# Nanobody design against an HTH arsR-type domain-containing protein

Target, an HTH arsR-type domain-containing protein from Verrucomicrobiales: MPADTVYAALGEPTRRRILQILSDGQPRTAGVLAGMVSKRLDATLKHLVGLRKAALVITADNTVDGRRQLYLLNPVIPVKPSAAGGRELDFGYCLMRC

Starting nanobody, numbered sequentially along the chain: QVQLVESGGGLVQAGGSLRLSCAASGFTLKNNLAHWYRQAPGKEREWVAAINAGSGTTHYADSVKGRFTISRDNAKNTVYLQMNSLKPEDTAVYYCNVIAILTRTSAKEYWGQGTQVTVSA

Structure prediction before any mutation:
Amino acid sequence: MPADTVYAALGEPTRRRILQILSDGQPRTAGVLAGMVSKRLDATLKHLVGLRKAALVITADNTVDGRRQLYLLNPVIPVKPSAAGGRELDFGYCLMRC
Amino acid sequence: QVQLVESGGGLVQAGGSLRLSCAASGFTLKNNLAHWYRQAPGKEREWVAAINAGSGTTHYADSVKGRFTISRDNAKNTVYLQMNSLKPEDTAVYYCNVIAILTRTSAKEYWGQGTQVTVSA
């Protein structure tokens, strides 16, 4: 992933929070994510567009509700346990502890 | 032509163990995300476990952490769920779910038909 694109995406706290939430590997809809980050759906969708353009998240068709896409952390991003009890996301150029 | 076929479900007493299998055909599991979900009668389907592409990093729902283990055998193109210390509340239909990566930013979700697990007191 291009470093400039990743750094730009990580500069926004809501986007970092979305990545933290998705680091557990569980797919989620934008509506669920909006609730978890306490933002409006339209604001959350703008963040998700930015994260997807940066290749930090991917989308999948939601076979239960075909009108609502699932969002996942891009599986090319390594995730491992951190010493602080959370997770570390390895973007190649930097690590994000969450 | 993509198929996910779960097996290994059945009736087991509380405290027992089962191993579920999900055999994939029509695509390779190695580079894709795999999940187990479960659905108890009258409840919504709930996420249970995930195994990430490549490295095989695993994640679990709190309700199963320490008791269940997800794993993958790439040579057999199969995902497993080892379920230990089973409780009656684990009774559910267990579904295999795979997120197949299509492009840098998109994927397709596939579901198996499910396998019943019943845990008696």
């Amino acid at each position: 992933m291009p470093a400039d694109t990743v750094y730009a995406a990580l500069g926004e706290p809501t986007r970092r929070r979305i990545l933290q939430i998705l680091s557990d590997g569980q797919p989620r809809t934008a509506g669920v994510l909006a609730g978890m980050v306490s933002k409006r759906l339209d604001a959350t969708l703008k963040h998700l567009v930015g994260l997807r353009k940066a290749a930090l998240v991917i989308t999948a068709d939601n076979t239960v509700d075909g009108r609502r896409q699932l969002y996942l952390l891009n599986p090319v991003i390594p995730v491992k346990p951190s010493a602080a009890g959370g997770r570390e996301l390895d973007f190649g150029y930097c690590l994000m502890r969450c | 032509q993509v198929q996910l076929v779960e097996s290994g479900g059945g009736l087991v007493q509380a405290g027992g163990s089962l191993r579920l299998s999900c055999a994939a055909s029509g695509f390779t599991l190695k580079n894709n995300l795999a999940h187990w979900y479960r659905q108890a009668p009258g409840k919504e389907r709930e996420w249970v476990a995930a195994i990430n592409a490549g490295s095989g990093t695993t994640h679990y729902a709190d309700s199963v952490k320490g008791r269940f283990t997800i794993s993958r055998d790439n040579a057999k193109n199969t995902v497993y769920l080892q379920m230990n210390s089973l409780k009656p509340e684990d009774t559910a239909v267990y579904y295999c779910n795979v997120i197949a990566i299509l492009t840098r930013t998109s994927a397709k979700e596939y579901w198996g038909q499910g396998t019943q697990v019943t845990v008696s007191a």

Every structure and binding outcome here was computed, and none was measured.

## 1. Thr105Val

Thr105, in the binder's CDR3, lay against target Arg52, hydrogen-bonded to it, and paired backbone to backbone with target Thr59. Relative to the starting design, Thr105Val strengthened the predicted association and became the working design. Valine kept the Thr59 pairing, bonded to Arg52 through its backbone, and touched both Arg52 and target Ala55. Replacing a hydroxyl with a methyl probably suited Ala55 and the hydrocarbon stem of Arg52.

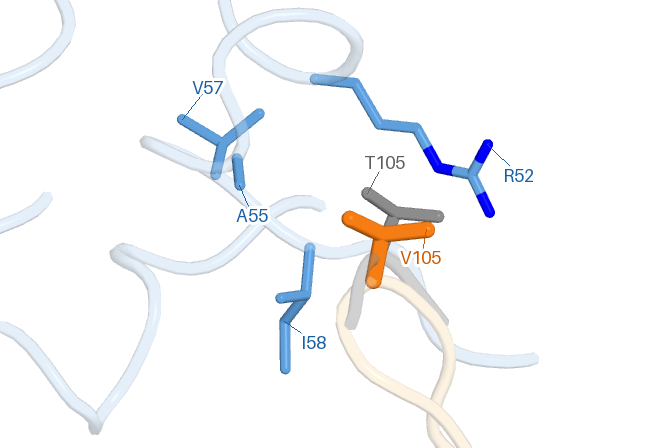
Thr105Val beside target Arg52, Ala55, Val57 and Ile58, with the old side chain gray, the new one orange and target residues blue. The close-ups each come from a single predicted structure, whose polar contacts are dashed; the description keeps to bonds found in a majority of the models.

## 2. Leu33Ile/Ile99Tyr/Ala107Leu/Glu109Arg

Leu33 in CDR1 touched target Pro75. In CDR3, Ile99 rested on target Ala60 and Leu72, Ala107 paired with the Thr59 backbone and touched Ala60, and Glu109 bonded to Thr63 and met Leu70. Benchmarked against the working design, this mutant ranked far lower for predicted binding and was dropped. It could not be placed reliably on the target. Larger CDR3 side chains may have crowded the interface, but no mutation was isolated.

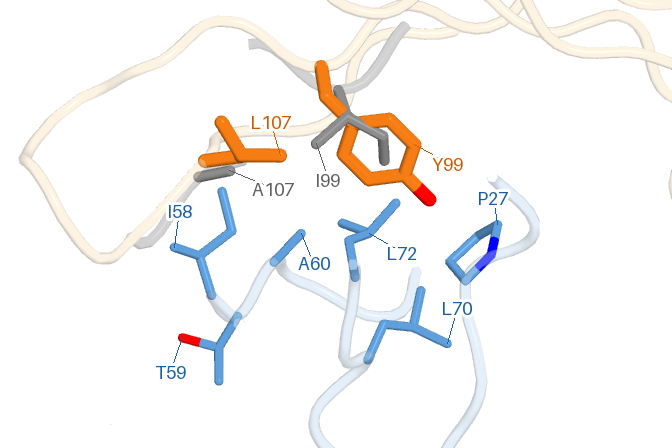
Ile99Tyr and Ala107Leu near target Pro27, Ile58, Thr59, Ala60, Leu70 and Leu72.

## 3. Thr57Arg

Thr57 in the binder's CDR2 only grazed target Val79. Checked in silico, Thr57Arg looked like a large downgrade and was set aside. No dependable binding position emerged, and the loss of so light a contact did not explain the result.

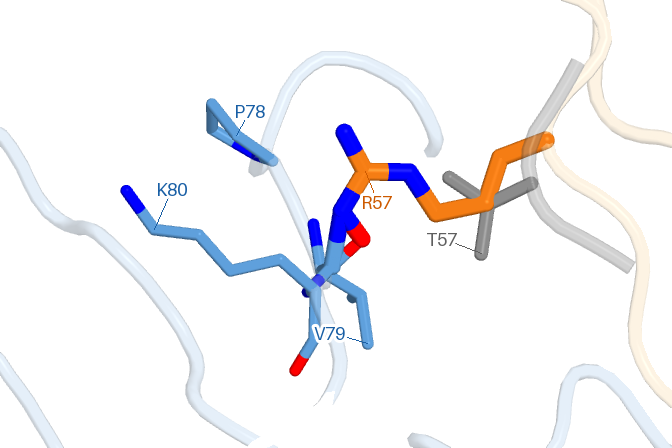
Thr57Arg near target Pro78, Val79 and Lys80.

## 4. Ser106Ala

Ser106 in CDR3 hydrogen-bonded to target Arg52. Relative to the working design, Ser106Ala weakened the predicted association, so serine stayed. The mutant's placement was uncertain. Alanine lacks the hydroxyl, which may have helped steady the loop in this design.

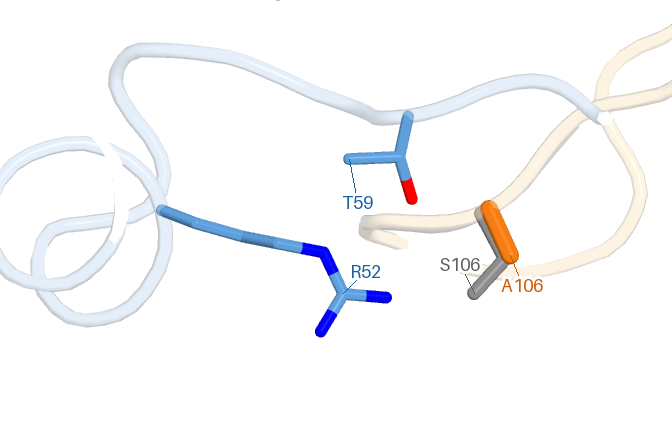
Ser106Ala beside target Arg52 and Thr59.

## 5. Asn52Tyr/Thr57Arg/Ala107Gly/Glu109Gln

In CDR2, Asn52 brushed target Pro75 and Thr57 brushed target Val79. In CDR3, Ala107 paired with target Thr59 and touched Ala60, while Glu109 bonded to Thr63 and touched Leu70. Benchmarked against the working design, the mutant ranked higher for predicted binding, and all four mutations were carried forward.

Tyr52 now lay on target Gly25 and Pro75, and Arg57 on Val79. Gly107 paired with the backbones of target Thr59 and Asp61. Gln109 bonded to the Ala60 and Asp61 backbones and nestled against both residues and Leu70, while binder Lys108 reached Thr63. A tiny residue at 107 and a neutral one at 109 plausibly let CDR3 run closer along the target strand around acidic Asp61. Credit could not be divided, but Thr57Arg, unfavorable alone, was tolerated in this company.

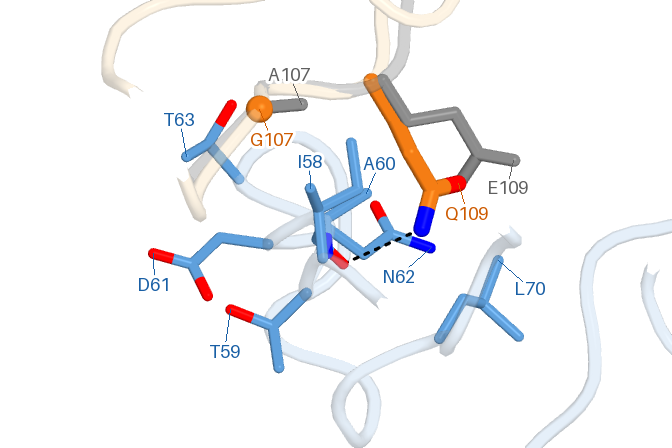
Glu109Gln and Ala107Gly along target Ile58 through Thr63 and Leu70.

## 6. Ile99Tyr/Ser106Thr/Gly107Tyr/Gln109His

In CDR3, Ile99 touched target Ala60 and Leu72, and Ser106 skimmed Arg52, Ile58 and Thr59. Gly107 and Gln109 held the backbone of the target's Thr59–Asp61 stretch. In silico, the combination looked like a large downgrade and was discarded. The model found no convincing complex. Aromatic rings may have obstructed the close backbone pairing, though their separate effects were unknown.

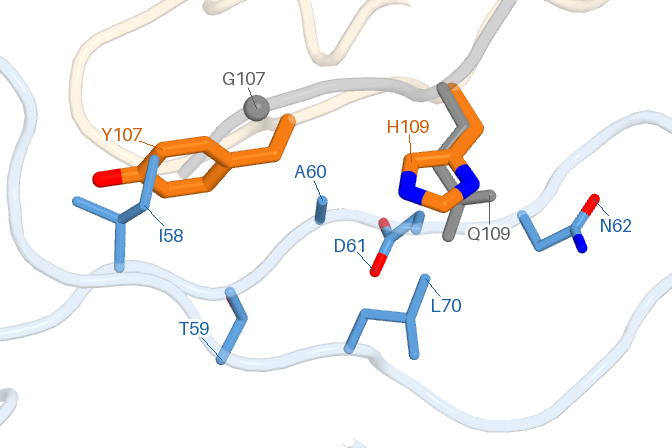
Gln109His and Gly107Tyr near target Ile58 through Asn62 and Leu70, with the designs superimposed.

## 7. Lys108Ile

Lys108 in CDR3 leaned on target Thr63. Relative to the working design, Lys108Ile greatly weakened the predicted association and was not kept. The binder adopted a different pose, with Ile108 just reaching target Pro27. A branched, nonpolar side chain may have suited this loop less well than flexible lysine.

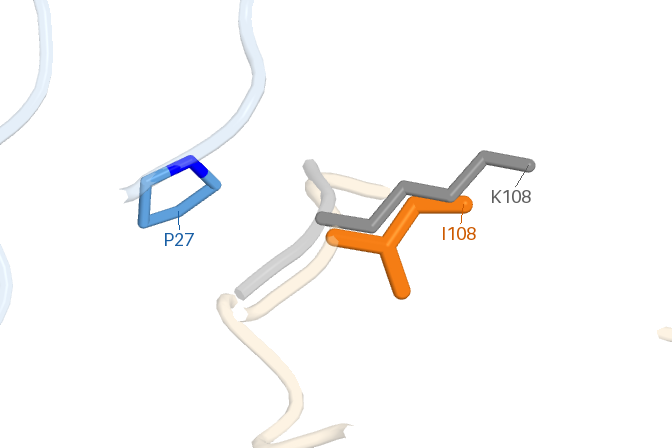
Lys108Ile near target Pro27, with the designs superimposed.

## 8. Lys30Ser

Lys30 in CDR1 had no persistent target contact. Benchmarked against the working design, Lys30Ser ranked lower for predicted binding, and lysine was retained. Serine made no lasting contact either, although binder Gln109 lost its bond to the target Ala60 backbone. Local contacts did not account for this distant effect.

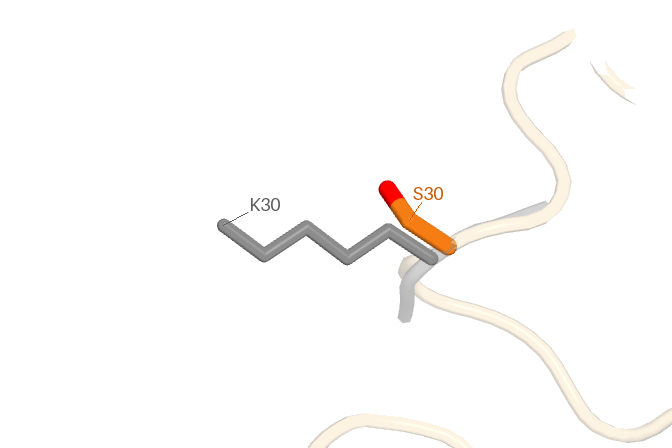
Lys30Ser with the designs superimposed and no target residue close enough to draw.

## 9. Ser106Thr

Binder Ser106 now sat loosely beside target Arg52, Ile58 and Thr59. Checked computationally, Ser106Thr looked like a downgrade and was left behind. Threonine gained a hydrogen bond to Arg52, but binder Lys108 lost target Thr63, and Gln109 lost its backbone pairing with Asp61. The extra methyl may have nudged the loop out of line, costing more than the new bond returned.

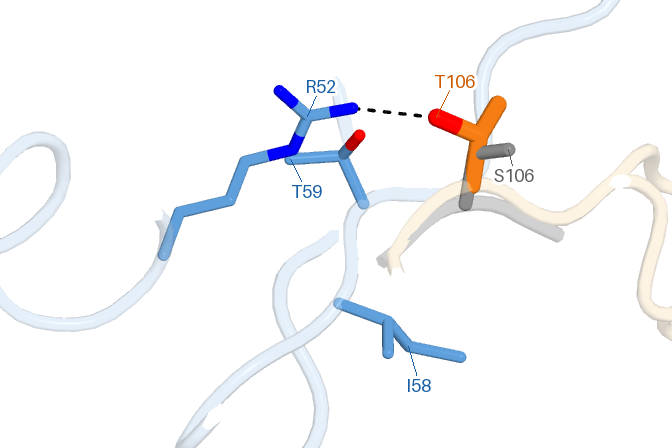
Ser106Thr beside target Arg52, Ile58 and Thr59.

## 10. Tyr52Ile

Tyr52 in the binder's CDR2 spanned target Gly25 and Pro75. Relative to the working design, Tyr52Ile weakened the predicted association, so tyrosine stayed. Isoleucine touched only Pro75. The longer, flat ring probably covered this glycine and proline surface better.

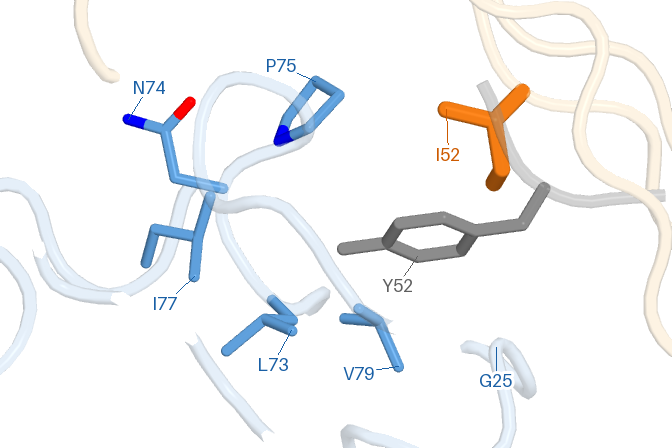
Tyr52Ile among target Gly25, Leu73, Asn74, Pro75, Ile77 and Val79.

## 11. Tyr52Asn/Arg57Thr/Val105Thr/Gln109Glu

These reversions left Gly107 as the only difference from the start. Tyr52 had covered target Gly25 and Pro75, Arg57 had touched Val79, Val105 had engaged Arg52, Ala55 and Thr59, and Gln109 had held Ala60, Asp61 and Leu70. Benchmarked against the working design, the mutant ranked lower for predicted binding and was dropped.

Asn52 merely brushed target Gly25 and Val79, and Glu109 returned to Thr63. Thr57 bonded to the target Val79 backbone, while Thr105 kept valine's contacts and added a bond to Arg52. Binder Ala50 settled against Gly25, but binder His59 lost its bond to target Asp24. The new hydrogen bonds apparently did not offset the losses, and Gly107 alone did not reproduce the accumulated gain.

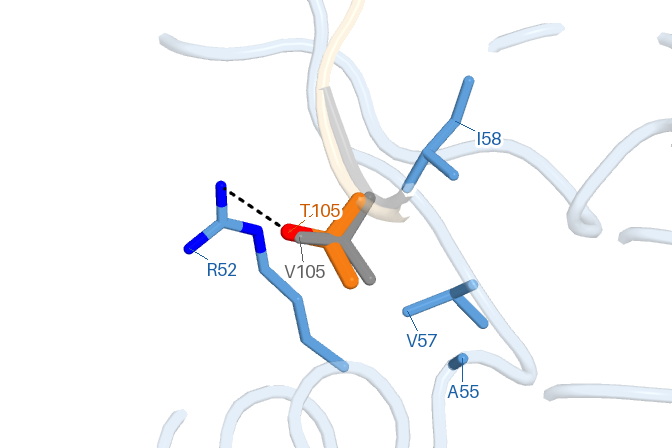
Val105Thr beside target Arg52, Ala55, Val57 and Ile58.

## 12. Ser55Asn

Ser55 in the binder's CDR2 had no persistent target contact. In silico, Ser55Asn looked like an upgrade and entered the working design. Asparagine also made no lasting contact, so the interface offered no explanation. An effect on the shape of CDR2 was possible.

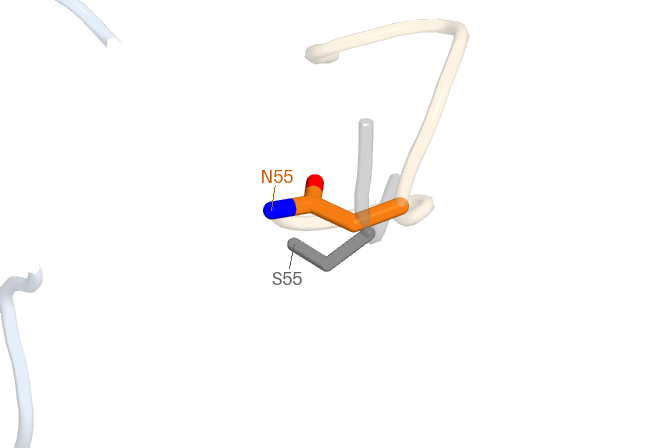
Ser55Asn with the designs superimposed and no target residue close enough to draw.

## 13. Ile101Ala

Ile101 in CDR3 made only glancing contact with target Ile58. Relative to the working design, Ile101Ala sharply weakened the predicted association and was discarded. Alanine had no stable target contact, and binder Gln109 lost its bond to target Ala60 and its contacts with Asn62 and Leu70. Isoleucine's bulk may have braced CDR3 from within.

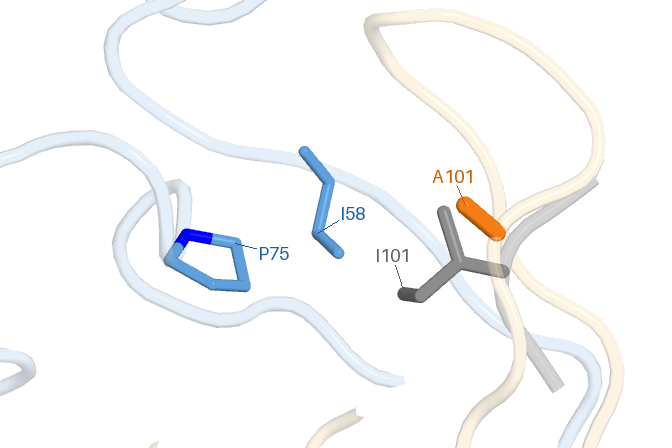
Ile101Ala near target Ile58 and Pro75.

## 14. Gly107Glu

Binder Gly107 paired with the backbones of target Thr59 and Asp61. Benchmarked against the working design, Gly107Glu ranked far lower for predicted binding, and glycine stayed. Glutamate formed a salt bridge with target Arg52, touched Ile58 and bonded to Thr59, but the original pairing vanished and the pose shifted. Binder Val105 lost Arg52 and Ala55, while Ile101, Arg104 and Gln109 picked up other contacts. Making room for a side chain probably cost more than the salt bridge supplied.

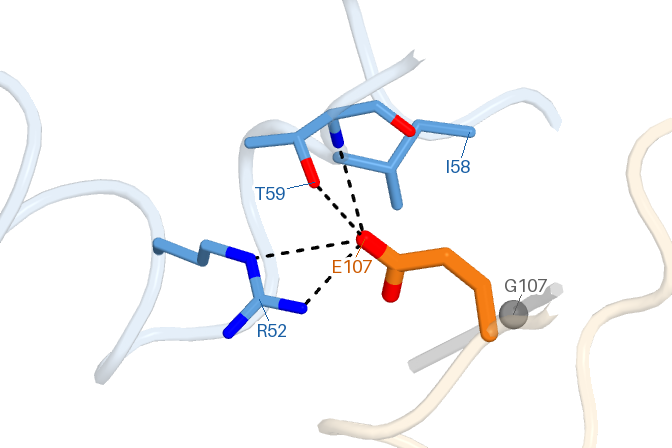
Gly107Glu near target Arg52, Ile58 and Thr59, with the designs superimposed.

## 15. Gln109Arg

Binder Gln109 bonded to the backbones of target Ala60, Asp61 and Arg68 and also touched Asn62 and Leu70. Checked in silico, Gln109Arg looked like a large downgrade and was not adopted. Arginine retained only the Leu70 contact. Glutamine's neutral amide can both donate and accept hydrogen bonds, which the longer, charged side chain probably could not match here.

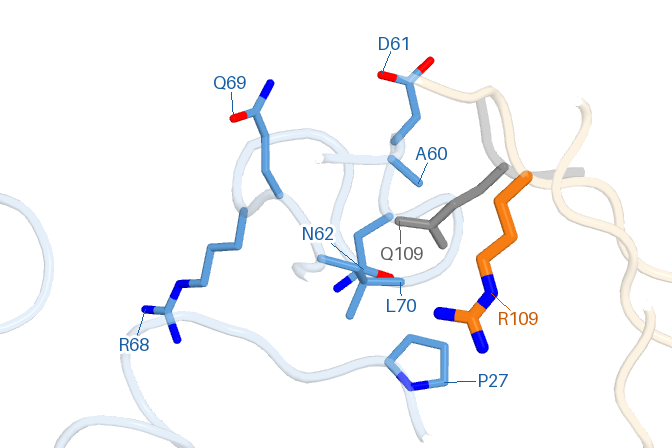
Gln109Arg among target Pro27, Ala60, Asp61, Asn62, Arg68, Gln69 and Leu70.

## 16. Ile99Trp/Val105Ser/Ser106His/Gly107Gln

In CDR3, Ile99 rested on target Ala60 and Leu72, and Val105 on Arg52 and Ala55. Ser106 skimmed target Arg52, Ile58 and Thr59, and Gly107 paired with Thr59 and Asp61. Relative to the working design, these mutations greatly weakened the predicted association and were dropped. The binding geometry was unresolved. Added bulk and the loss of valine's nonpolar surface were plausible but inseparable causes.

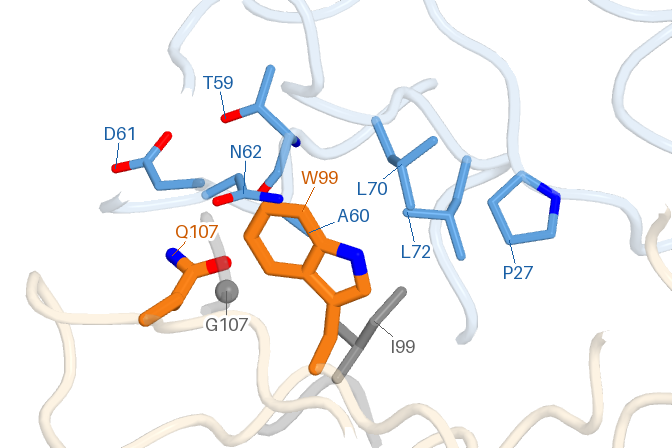
Ile99Trp and Gly107Gln near target Pro27, Thr59 through Asn62, Leu70 and Leu72, with the designs superimposed.

## 17. Arg57Tyr

Arg57 in the binder's CDR2 lay against target Val79. Benchmarked against the working design, Arg57Tyr ranked far lower for predicted binding, so arginine remained. Tyrosine only grazed target Val79 and Lys80, and binder Gln109 loosened its hold on Ala60 and Asp61. The rigid ring may have fitted this edge poorly, though that did not readily explain the changes in CDR3.

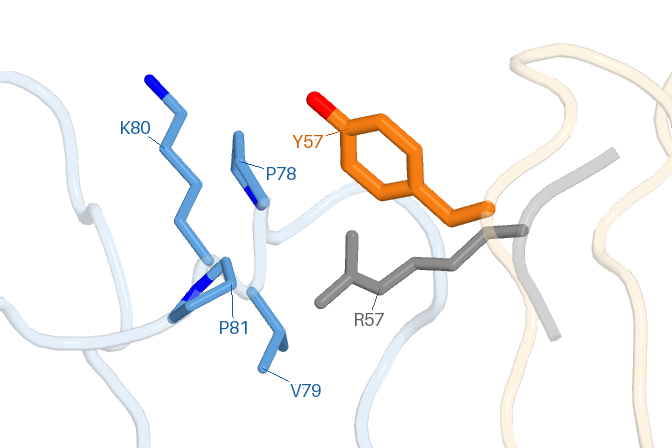
Arg57Tyr beside target Pro78, Val79, Lys80 and Pro81.

## 18. Ala50Ile/Arg104Asn/Val105Leu/Gly107Leu

Ala50 in CDR2 brushed target Gly25. In CDR3, Arg104 bonded through its backbone to target Asn74, Val105 engaged Arg52, Ala55 and Thr59, and Gly107 paired with Thr59 and Asp61. In silico, this mutant looked like a large downgrade and was discarded. No trustworthy complex was obtained. Crowding at 107 would agree with the Gly107Glu result, but the other mutations could also have contributed.

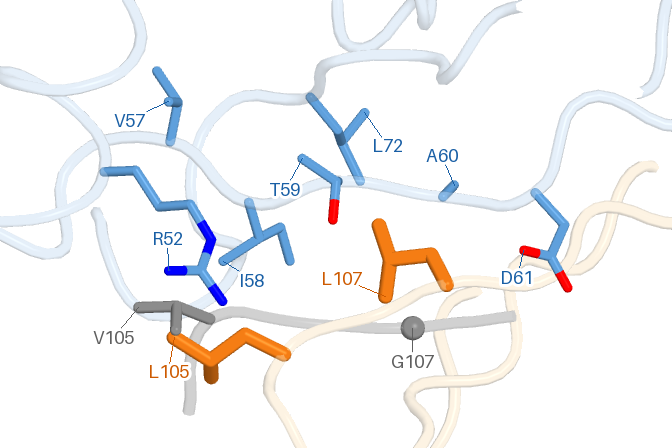
Gly107Leu and Val105Leu near target Arg52, Val57 through Asp61 and Leu72.

## What the predictions favored

The best design came from mutant 12 and carried Asn52Tyr/Ser55Asn/Thr57Arg/Thr105Val/Ala107Gly/Glu109Gln. Its predicted binding ranked far above the start, and its interface was modelled with confidence.

Final sequence: QVQLVESGGGLVQAGGSLRLSCAASGFTLKNNLAHWYRQAPGKEREWVAAIYAGNGRTHYADSVKGRFTISRDNAKNTVYLQMNSLKPEDTAVYYCNVIAILTRVSGKQYWGQGTQVTVSA

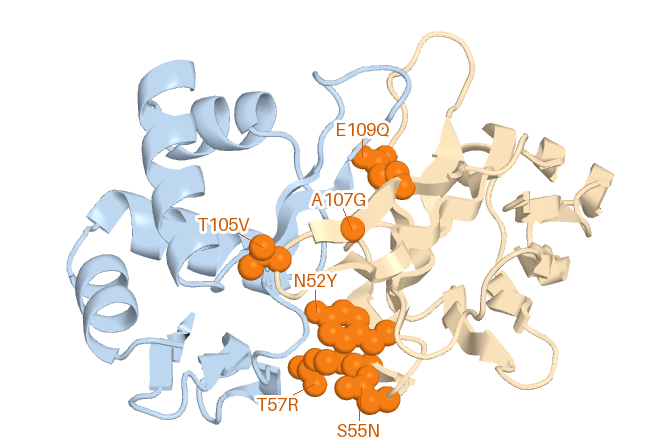
The final complex, with the target pale blue, the binder pale orange and side chains that differ from the start as orange spheres.

The predictions favored a CDR3 lying backbone to backbone along target Thr59–Asp61. This worked best with small, nonpolar Val105 against target Arg52 and Ala55, glycine at 107, and neutral Gln109 bonding to the target backbone around Ala60 and Arg68. Binder Ile99 covered target Ala60 and Leu72, and the Arg104 backbone held Asn74. Small polar Ser106, flexible Lys108 and bulky nonpolar Ile101 each outperformed their replacements.

On the neighboring surface, the models favored aromatic Tyr52 on target Pro75 and, in this background, long, flexible Arg57 on Val79. Binder Leu33, His35, Trp47 and His59 covered target Pro75 and Asp24–Pro27, though none was tested alone. Lys30 and Asn55 were preferred without making steady contact.

The changes to avoid were large side chains at 107, arginine at 109, tyrosine at 57, isoleucine at 108 and alanine at 101. Aromatics at 99 were suspect but appeared only in combinations. An added hydrogen bond or salt bridge did not improve predicted binding when it came at the expense of CDR3's backbone pairing.